The surface that the binder covers is a helical face of the target, an HPt domain-containing protein from Flavobacteriales. HPt domains pass phosphate along signalling chains through a histidine. The centre of the face is greasy, with I13, F14, F24 and L64 exposed beside Y10, A20, A27 and L28. Polar groups lie among and around them: Q9, T31 and H56 on helices, and the acidic D17 in a loop.

Target sequence: MEMHPRFDQYDAIFGDDPQAYQEFLEALEATLIKSKRNLLEAAAAQDWNVISATRHSLKPTMTLLGAEPVNDLLHQWRPSMSALDPSALDAMLSLVLDAIADKKAKTA

The binder is a nanobody of 116 residues, numbered sequentially along the chain and not by an antibody scheme.

Starting binder sequence: QVQLQESGGGLVQAGGSLRLSCVASGRTISTDAVVWFRQAPGKERKFVAAILLEMPESAESVKGRFTISRDNAKNTVHLQMNSLKPEDTAVYYCHSKDLGTGAKYWGKGTQVTVSS

The two are predicted to dock like this:
């Protein structure tokens, strides 16, 4: 498991406008914090409607960031499982959020 | 040739609403990253909202008031702007990026003026 979030697609969109880039990254960070919270809570509750909706909405962002291990882990989750262990997901999304925070500091 | 055309700008009172459209011709933008930017005179261009594949994202200053959406049947991206404030006054630009080729496109902009 090796995951290094990449910002090259966002650099191409925002790279010549550092203030706009900062604002986008702040918005993205806030959205991902909420999505992580929603996923962890839904996993504990076995709420498959929320799990399915949230993994669907995260997939494009994780793809653009090159964070495919998140998509792979969420794909492995199935309703037939008797329990979900969200610890790997928590760690991966925290790593993505750390990368975004670092990118925000460097883009300023 | 590829063109992005913004429309829907104008003069509106504070508290009012406008709906901007960005219509593409010459290519399909359904899988593009599409971003609305705005620029007030003498100010830096600012991010307003983006729809990256299927995930919308709005700047914190407009979150809850502005909603970006995509209508792929009409090859169009919209920006619904509610509860407008004088600080929203700017030229609004549509920008798209083909995520496969990296090609970038800009519209010419549409003026939004919010009077107090």
């Amino acid at each position: 498991m090796e995951m290094h979030p990449r910002f090259d697609q966002y650099d191409a969109i925002f790279g010549d406008d550092p203030q706009a880039y900062q604002e986008f990254l702040e918005a993205l960070e806030a959205t991902l914090i909420k999505s992580k919270r929603n996923l962890l809570e839904a996993a504990a509750a076995q709420d498959w409607n929320v799990i399915s909706a949230t993994r669907h909405s995260l997939k494009p962002t994780m793809t653009l960031l090159g964070a495919e291990p998140v998509n792979d882990l969420l794909h492995q989750w199935r309703p037939s499982m008797s329990a979900l262990d969200p610890s790997a997901l928590d760690a991966m999304l925290s790593l993505v959020l750390d990368a975004i925070a670092d990118k925000k500091a460097k883009t300023a | 040739q590829v063109q992005l055309q913004e429309s829907g700008g104008g003069l509106v009172q504070a508290g009012g609403s406008l709906r901007l459209s960005c219509v593409a011709s010459g290519r399909t933008i359904s899988t593009d990253a599409v971003v609305w930017f705005r620029q007030a005179p003498g100010k830096e261009r600012k991010f307003v909202a983006a729809i990256l594949l299927e995930m919308p994202e709005s700047a914190e200053s407009v979150k809850g008031r502005f909603t970006i959406s995509r209508d792929n049947a009409k090859n169009t991206v919209h920006l619904q702007m509610n509860s407008l404030k004088p600080e929203d006054t700017a030229v609004y630009y549509c920008h798209s990026k083909d995520l496969g080729t990296g090609a970038k496109y800009w519209g010419k902009g549409t003026q939004v003026t919010v009077s107090s």

All structures and binding effects described here are computed predictions; nothing has been measured.

In the starting model, the binder's framework residues F37 and F47 pack on the target's F14 and A20, and R45 forms a salt bridge with D17. CDR1 adds A33 and V35, CDR2 adds L52 through E57, and CDR3 adds K97, L99 and K104. This design is the first template.

### Step 1: E57R/S58G/L99I

In the template, E57 in CDR2 packs on the target's F24, A27 and L28 and hydrogen-bonds to T31. Its neighbour S58 only grazes A27, while L99 in CDR3 packs on L64. The triple substitution is predicted to be very harmful, and the model gives no reliable placement for the new side chains. One plausible factor is the reversed charge at 57, but the three changes are not separated.

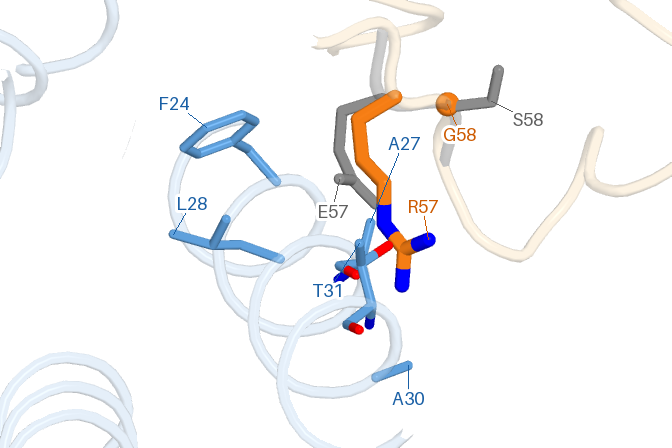
E57R and S58G, laid onto the earlier pose, with the old side chains gray, the new ones orange and target residues F24, A27, L28, A30 and T31 blue. Throughout, dashed lines are the polar contacts of just the one model drawn; the discussion ignores those that don't recur across predictions.

### Step 2: L52R/E57S/L99F

L52 in CDR2 packs on the target's Y10, F24 and L64. E57 and L99 have the contacts described above. Predicted binding is reduced, again without a trustworthy pose. Arginine puts a charge where leucine met a largely nonpolar patch, which probably costs something, though either companion could contribute.

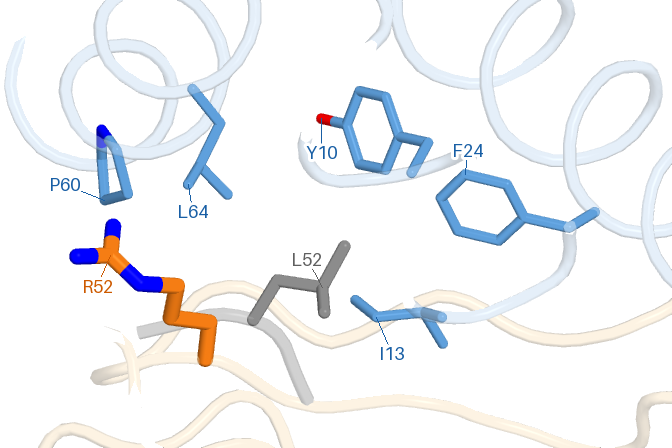
L52R, laid onto the earlier pose, near target residues Y10, I13, F24, P60 and L64.

### Step 3: L52A/L53M/S58D

L52 is replaced again, this time together with L53, which packs on the target's P60, and S58 at the edge of A27. The combination is predicted to diminish binding, and its contacts cannot be read with confidence. Alanine is much smaller than leucine, so lost greasy surface at 52 is a reasonable suspect.

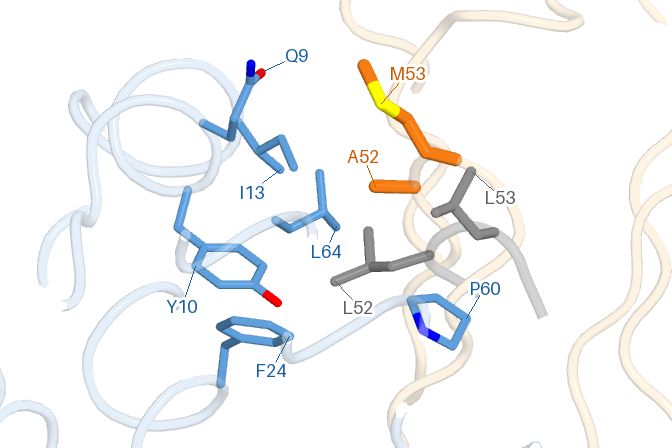
L52A and L53M near target residues Q9, Y10, I13, F24, P60 and L64.

### Step 4: V35F/A50P

V35 in CDR1 packs on the target's F14, and A50 at the start of CDR2 comes only marginally near F24. Predicted binding is reduced, and the pose is too uncertain to interpret. Proline restricts the backbone and may disturb CDR2, but the pair does not show which substitution matters.

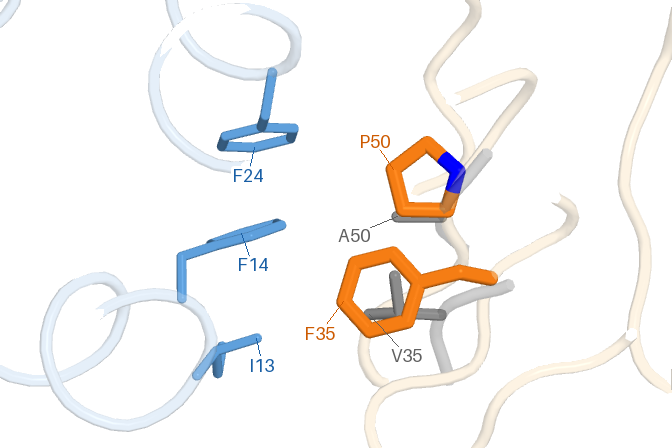
V35F and A50P near target residues I13, F14 and F24.

### Step 5: L52I/L53G

Both leucines change once more: L52, on the target's Y10, F24 and L64, and L53, on P60. Predicted binding is improved, and this variant becomes the template. I52 keeps Y10 and F24 but loses L64, while G53 hardly meets P60. The binder's E54 now packs on H56 as well as hydrogen-bonding to it. With more contact lost than gained at the substituted positions, the contacts do not really explain the gain.

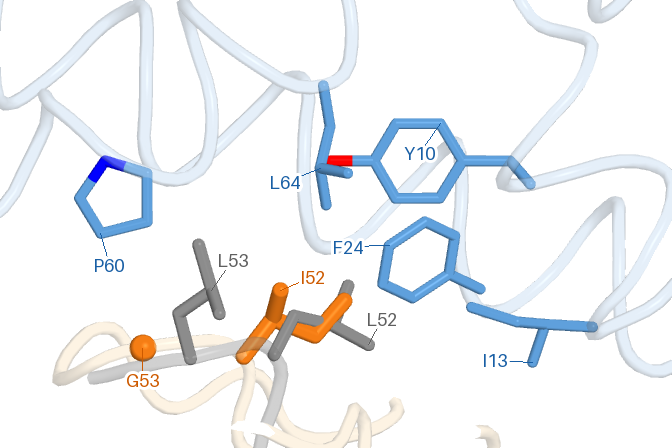
L52I and L53G near target residues Y10, I13, F24, P60 and L64.

### Step 6: E57K/H95R

E57 now packs on the target's T31 as well as F24, A27 and L28, and keeps its hydrogen bond to T31. H95 in CDR3 lies at the margin of I13. The two substitutions are predicted to be strongly harmful together, with no dependable pose. Both bring in a long basic side chain, and the swap from acid to base at 57 may be part of the cost.

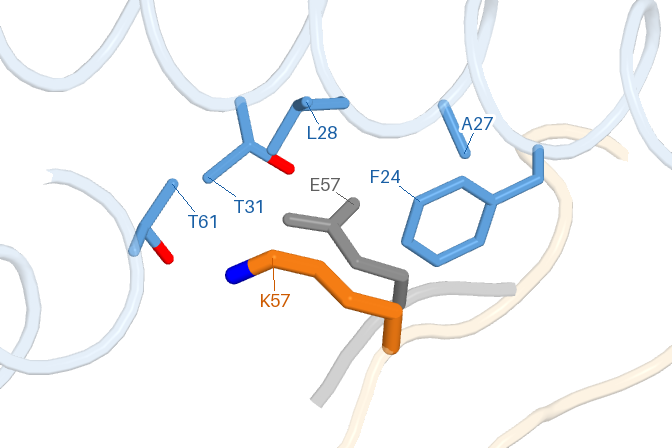
E57K near target residues F24, A27, L28, T31 and T61.

### Step 7: V35F/K104S

V35 still packs on the target's F14. K104 in CDR3 uses its side chain to hydrogen-bond to the backbone of A12. This pair is predicted to boost binding greatly, and it becomes the template. F35 reaches I13, F14 and F24, while S104 has no lasting contact with the target. The larger aromatic ring probably fills more of the greasy patch, although K104S may also contribute.

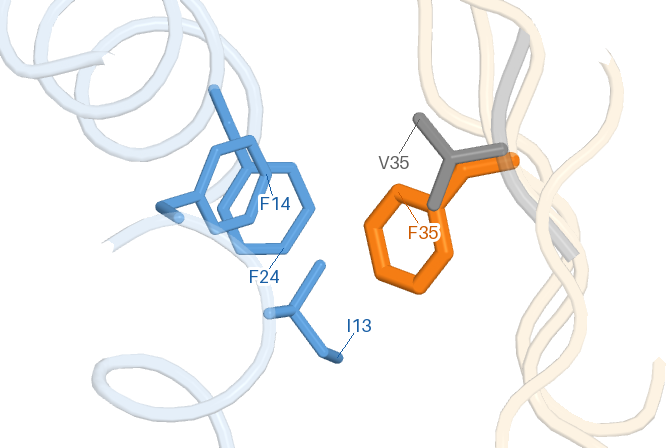
V35F near target residues I13, F14 and F24.

### Step 8: G53N/M55L/L99R

G53 scarcely meets the target's P60, M55 packs on T31, S57 and L58, and L99 packs on L64. Predicted binding falls sharply, and the template stays. N53 now packs on L64 and L55 on T61, while R99 has only slight contacts. The whole pose shifts: K46 gains a salt bridge with the target's E23, but F35 loses F24, and F37 and F47 lose F14. A charged residue in place of L99 is a likely contributor.

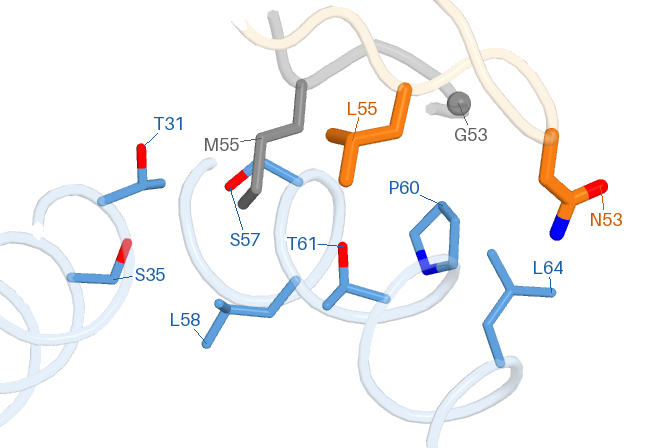
M55L and G53N near target residues T31, S35, S57, L58, P60, T61 and L64.

### Step 9: F35V/A103G

F35 packs on the target's I13, F14 and F24; A103 in CDR3 has no steady contact. The pair is predicted to be harmful. V35 keeps only F14, G103 remains without contact, and the binder's K97 loses its hydrogen bond to Q9. The smaller side chain at 35 probably leaves the greasy patch less well covered.

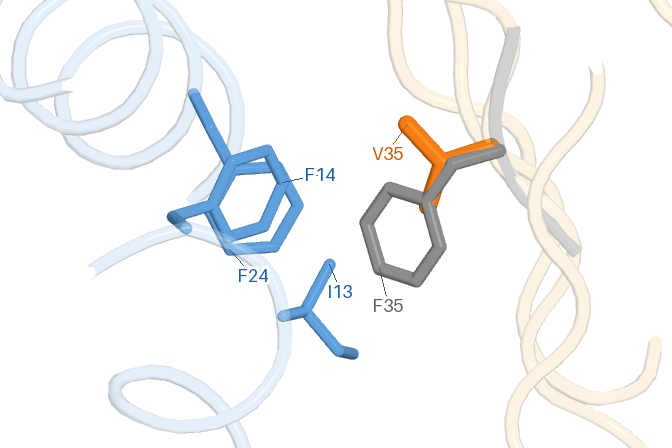
F35V near target residues I13, F14 and F24.

### Step 10: G53T/L99M

G53 is still at the margin of the target's P60, and L99 still packs on L64. Predicted binding is greatly reduced. T53 makes only slight contacts, M99 moves to I13, and the pose shifts so that F35 loses both I13 and F24. The added bulk at 53 may not be tolerated, but a changed L99 is an equally open explanation.

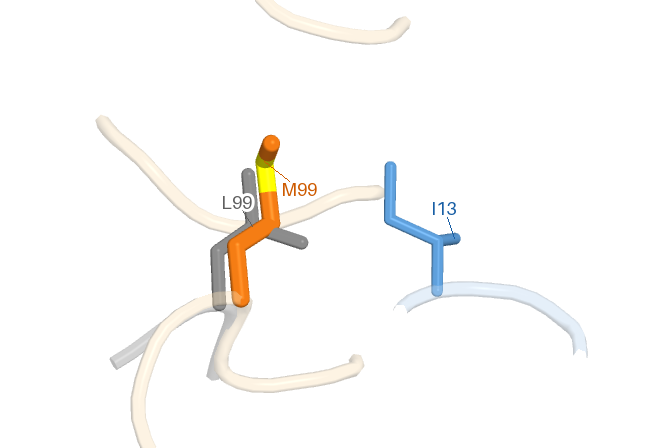
L99M near target residue I13, with the old binder laid onto the new pose.

### Step 11: A33G/P56T/S58A

All three positions are peripheral: A33 in CDR1 has no steady contact, P56 in CDR2 just reaches the target's T31, and S58 just reaches A27. Predicted binding is improved, and the variant becomes the template. The substituted positions touch no more than before. Elsewhere, I52 trades F24 for L64, E54 again packs on H56, and M55 gains L32 but loses S57. These small rearrangements do not clearly account for the result.

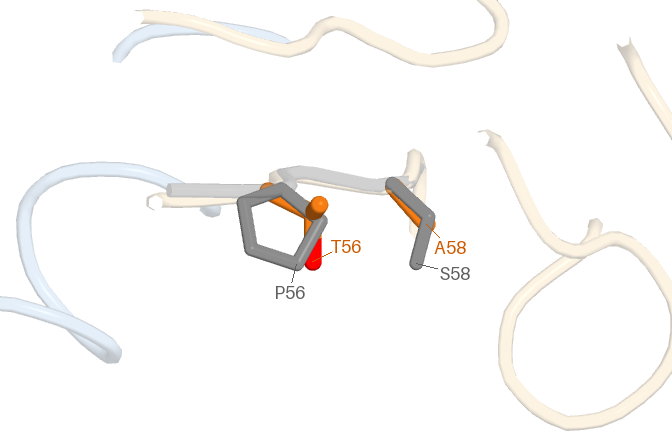
P56T and S58A, with no target residue close enough to be drawn.

### Step 12: H95N/G102Y

H95 packs on the target's I13, and G102, also in CDR3, barely reaches Q9. Predicted binding is unchanged, so the template stays. N95 draws back from I13, while Y102 packs on Q9 and L64. The new aromatic contact may simply offset the lost one.

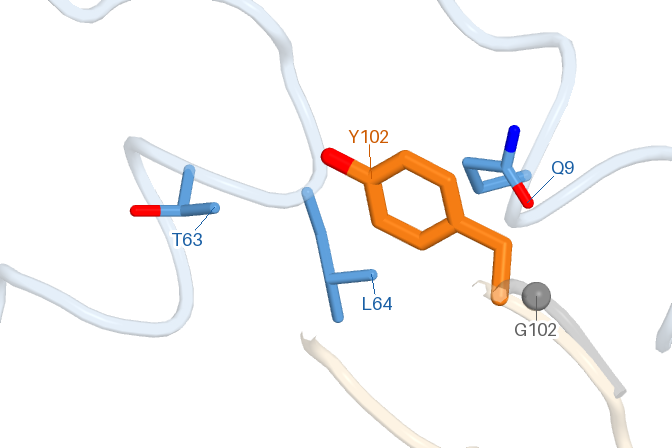
G102Y near target residues Q9, T63 and L64.

### Step 13: K97A/S104Y

K97 packs on the target's Q9 and I13 and hydrogen-bonds to Q9; S104 has no steady contact. The exchange is predicted to be harmless, with no gain to carry forward. A97 keeps I13 but loses Q9, while Y104 packs on A12 and I13. The tyrosine's added surface may compensate for the missing hydrogen bond.

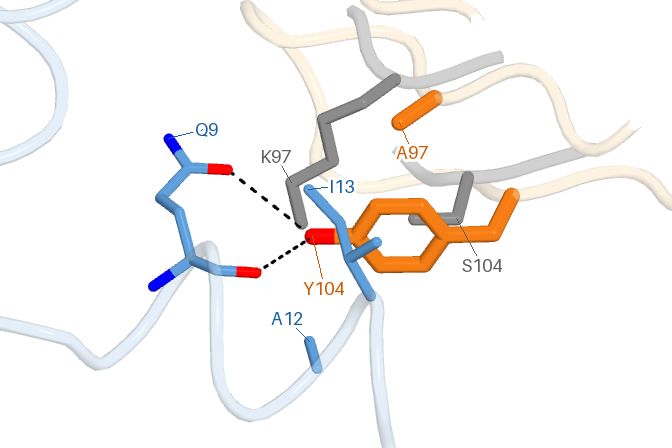
K97A and S104Y near target residues Q9, A12 and I13.

### Step 14: G53A/E57D

G53 barely meets the target's P60. E57 packs on F24, A27, L28 and T31 and hydrogen-bonds to T31. Predicted binding is reduced. A53 does pack on P60, and D57 keeps the hydrogen bond, but of the old packing only A27 remains. Aspartate has the same charge on a shorter side chain, so lost reach is the likely problem at 57.

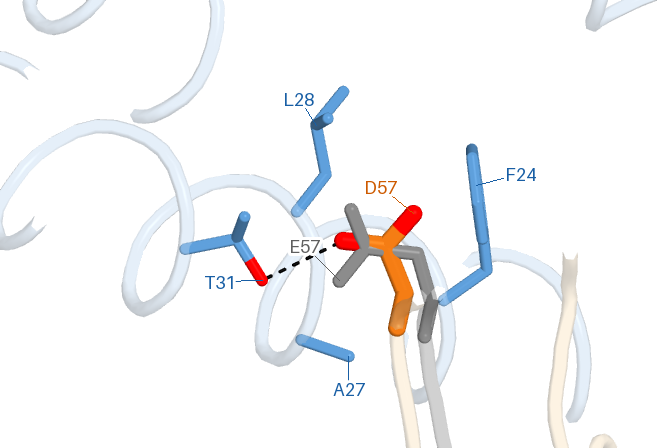
E57D near target residues F24, A27, L28 and T31.

### Step 15: I52F/G53T/K97P

I52 packs on the target's P60 and L64, G53 grazes P60, and K97 holds Q9 and I13. Together the substitutions are predicted to be severely harmful. F52 packs on Y10, F24 and L64, and T53 on H56, yet P97 keeps only I13 and E54 loses its hydrogen bond to H56. The lost polar contacts may outweigh the new packing.

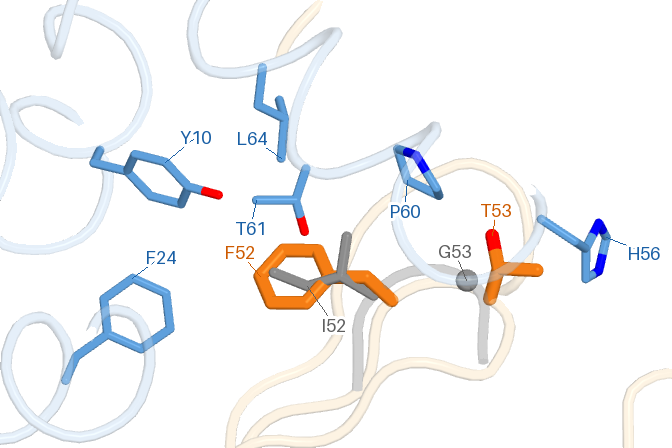
I52F and G53T near target residues Y10, F24, H56, P60, T61 and L64.

### Step 16: F35L/K97L

F35 covers the target's I13, F14 and F24, and K97 packs on Q9 and I13 with a hydrogen bond to Q9. Predicted binding is reduced. L35 loses F24; L97 gives up Q9 and packs on I13 and L64. The cost may come from the missing aromatic ring, the missing polar contact, or both.

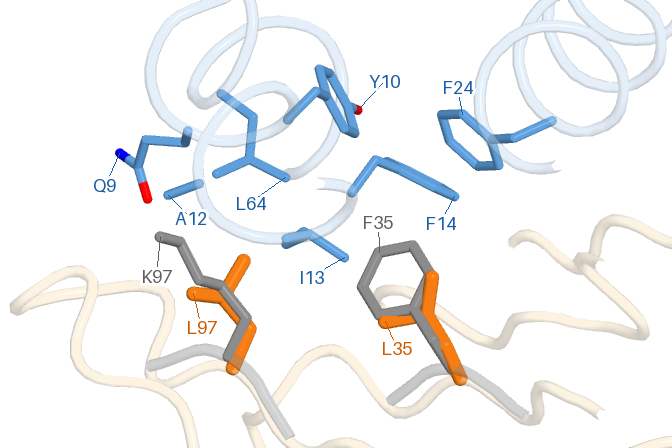
F35L and K97L near target residues Q9, Y10, A12, I13, F14, F24 and L64.

### Step 17: F35V/I52L/G102Q

F35 has the same three target contacts, I52 packs on P60 and L64, and G102 barely reaches Q9. Predicted binding is unchanged, and the template stays. V35 keeps only F14, but L52 packs on Q9, I13 and L64, and Q102 grazes A12. In a shifted pose, E54 and M55 also pack on P60. These new contacts may make up for the smaller residue at 35.

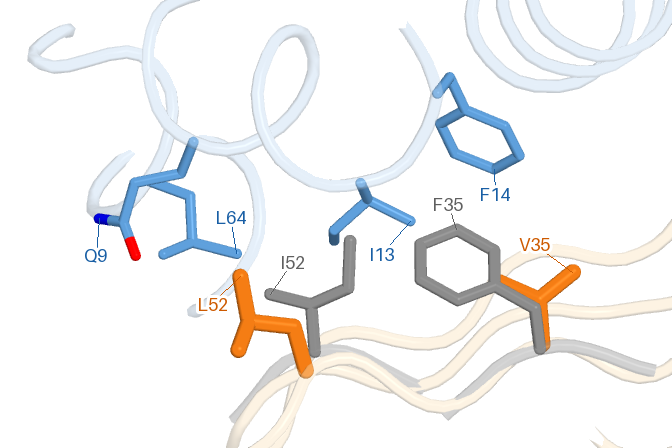
I52L and F35V near target residues Q9, I13, F14 and L64, with the old binder laid onto the new pose.

### Step 18: M55H/E57I

M55 packs on the target's T31, L32, L58 and T61, and E57 has its usual packing and hydrogen bond to T31. The pair is predicted to diminish binding. H55 packs on T31 and S57 and hydrogen-bonds to T61, but loses L32 and L58. I57 keeps F24, A27 and L28 but cannot replace the hydrogen bond to T31, a likely part of the cost.

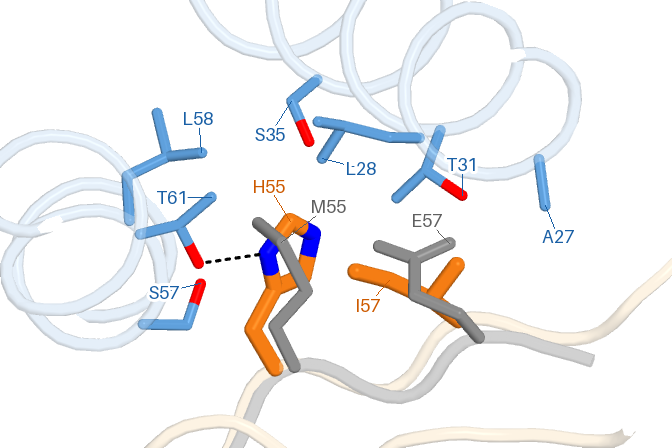
M55H and E57I near target residues A27, L28, T31, S35, S57, L58 and T61.

### The best design

The best design is the template set at step 11. It differs from the start by A33G, V35F, L52I, L53G, P56T, S58A and K104S, and its predicted binding is greatly improved over the start.

Final binder sequence: QVQLQESGGGLVQAGGSLRLSCVASGRTISTDGVFWFRQAPGKERKFVAAIIGEMTEAAESVKGRFTISRDNAKNTVHLQMNSLKPEDTAVYYCHSKDLGTGASYWGKGTQVTVSS

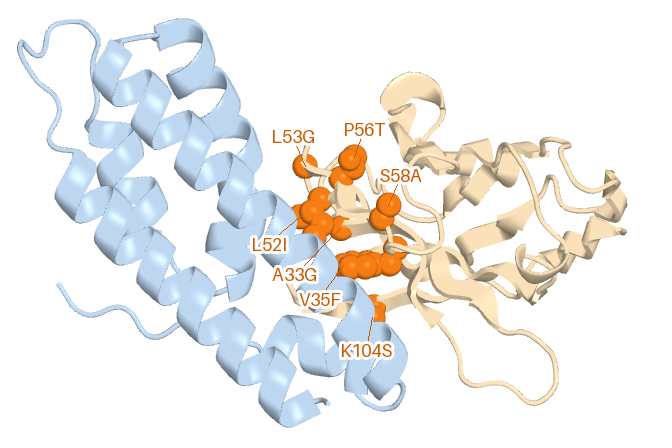
The whole final complex, with the target pale blue, the binder pale orange and the side chains that differ from the start shown as orange spheres.

### What this target wants from a binder

The predictions favor a greasy centre with polar contacts around it. At 35, phenylalanine suits the target's I13, F14 and F24; smaller residues reduce predicted binding in two combinations, though valine is harmless in a third. At 52, a mid-sized aliphatic side chain works best, while arginine, alanine and phenylalanine all appear in weaker variants. Leucine at 99 should stay, since every replacement comes in a losing combination.

Position 57 favors glutamate, which combines packing on F24, A27 and L28 with a hydrogen bond to T31. Basic, shorter or purely greasy replacements all accompany losses. Glycine at 53 and methionine at 55 also look worth keeping, though no substitution there was tested alone. E54, which pairs with H56, and the framework residues F37, R45, K46 and F47 were never varied, so their value is inferred from contacts only.

CDR3 is more forgiving at 102 and 104, and even K97 can become alanine when S104Y accompanies it. What to avoid is charge facing L64, a basic residue at 57, and proline at 50 or 97, with the caution that each was tried only in combination.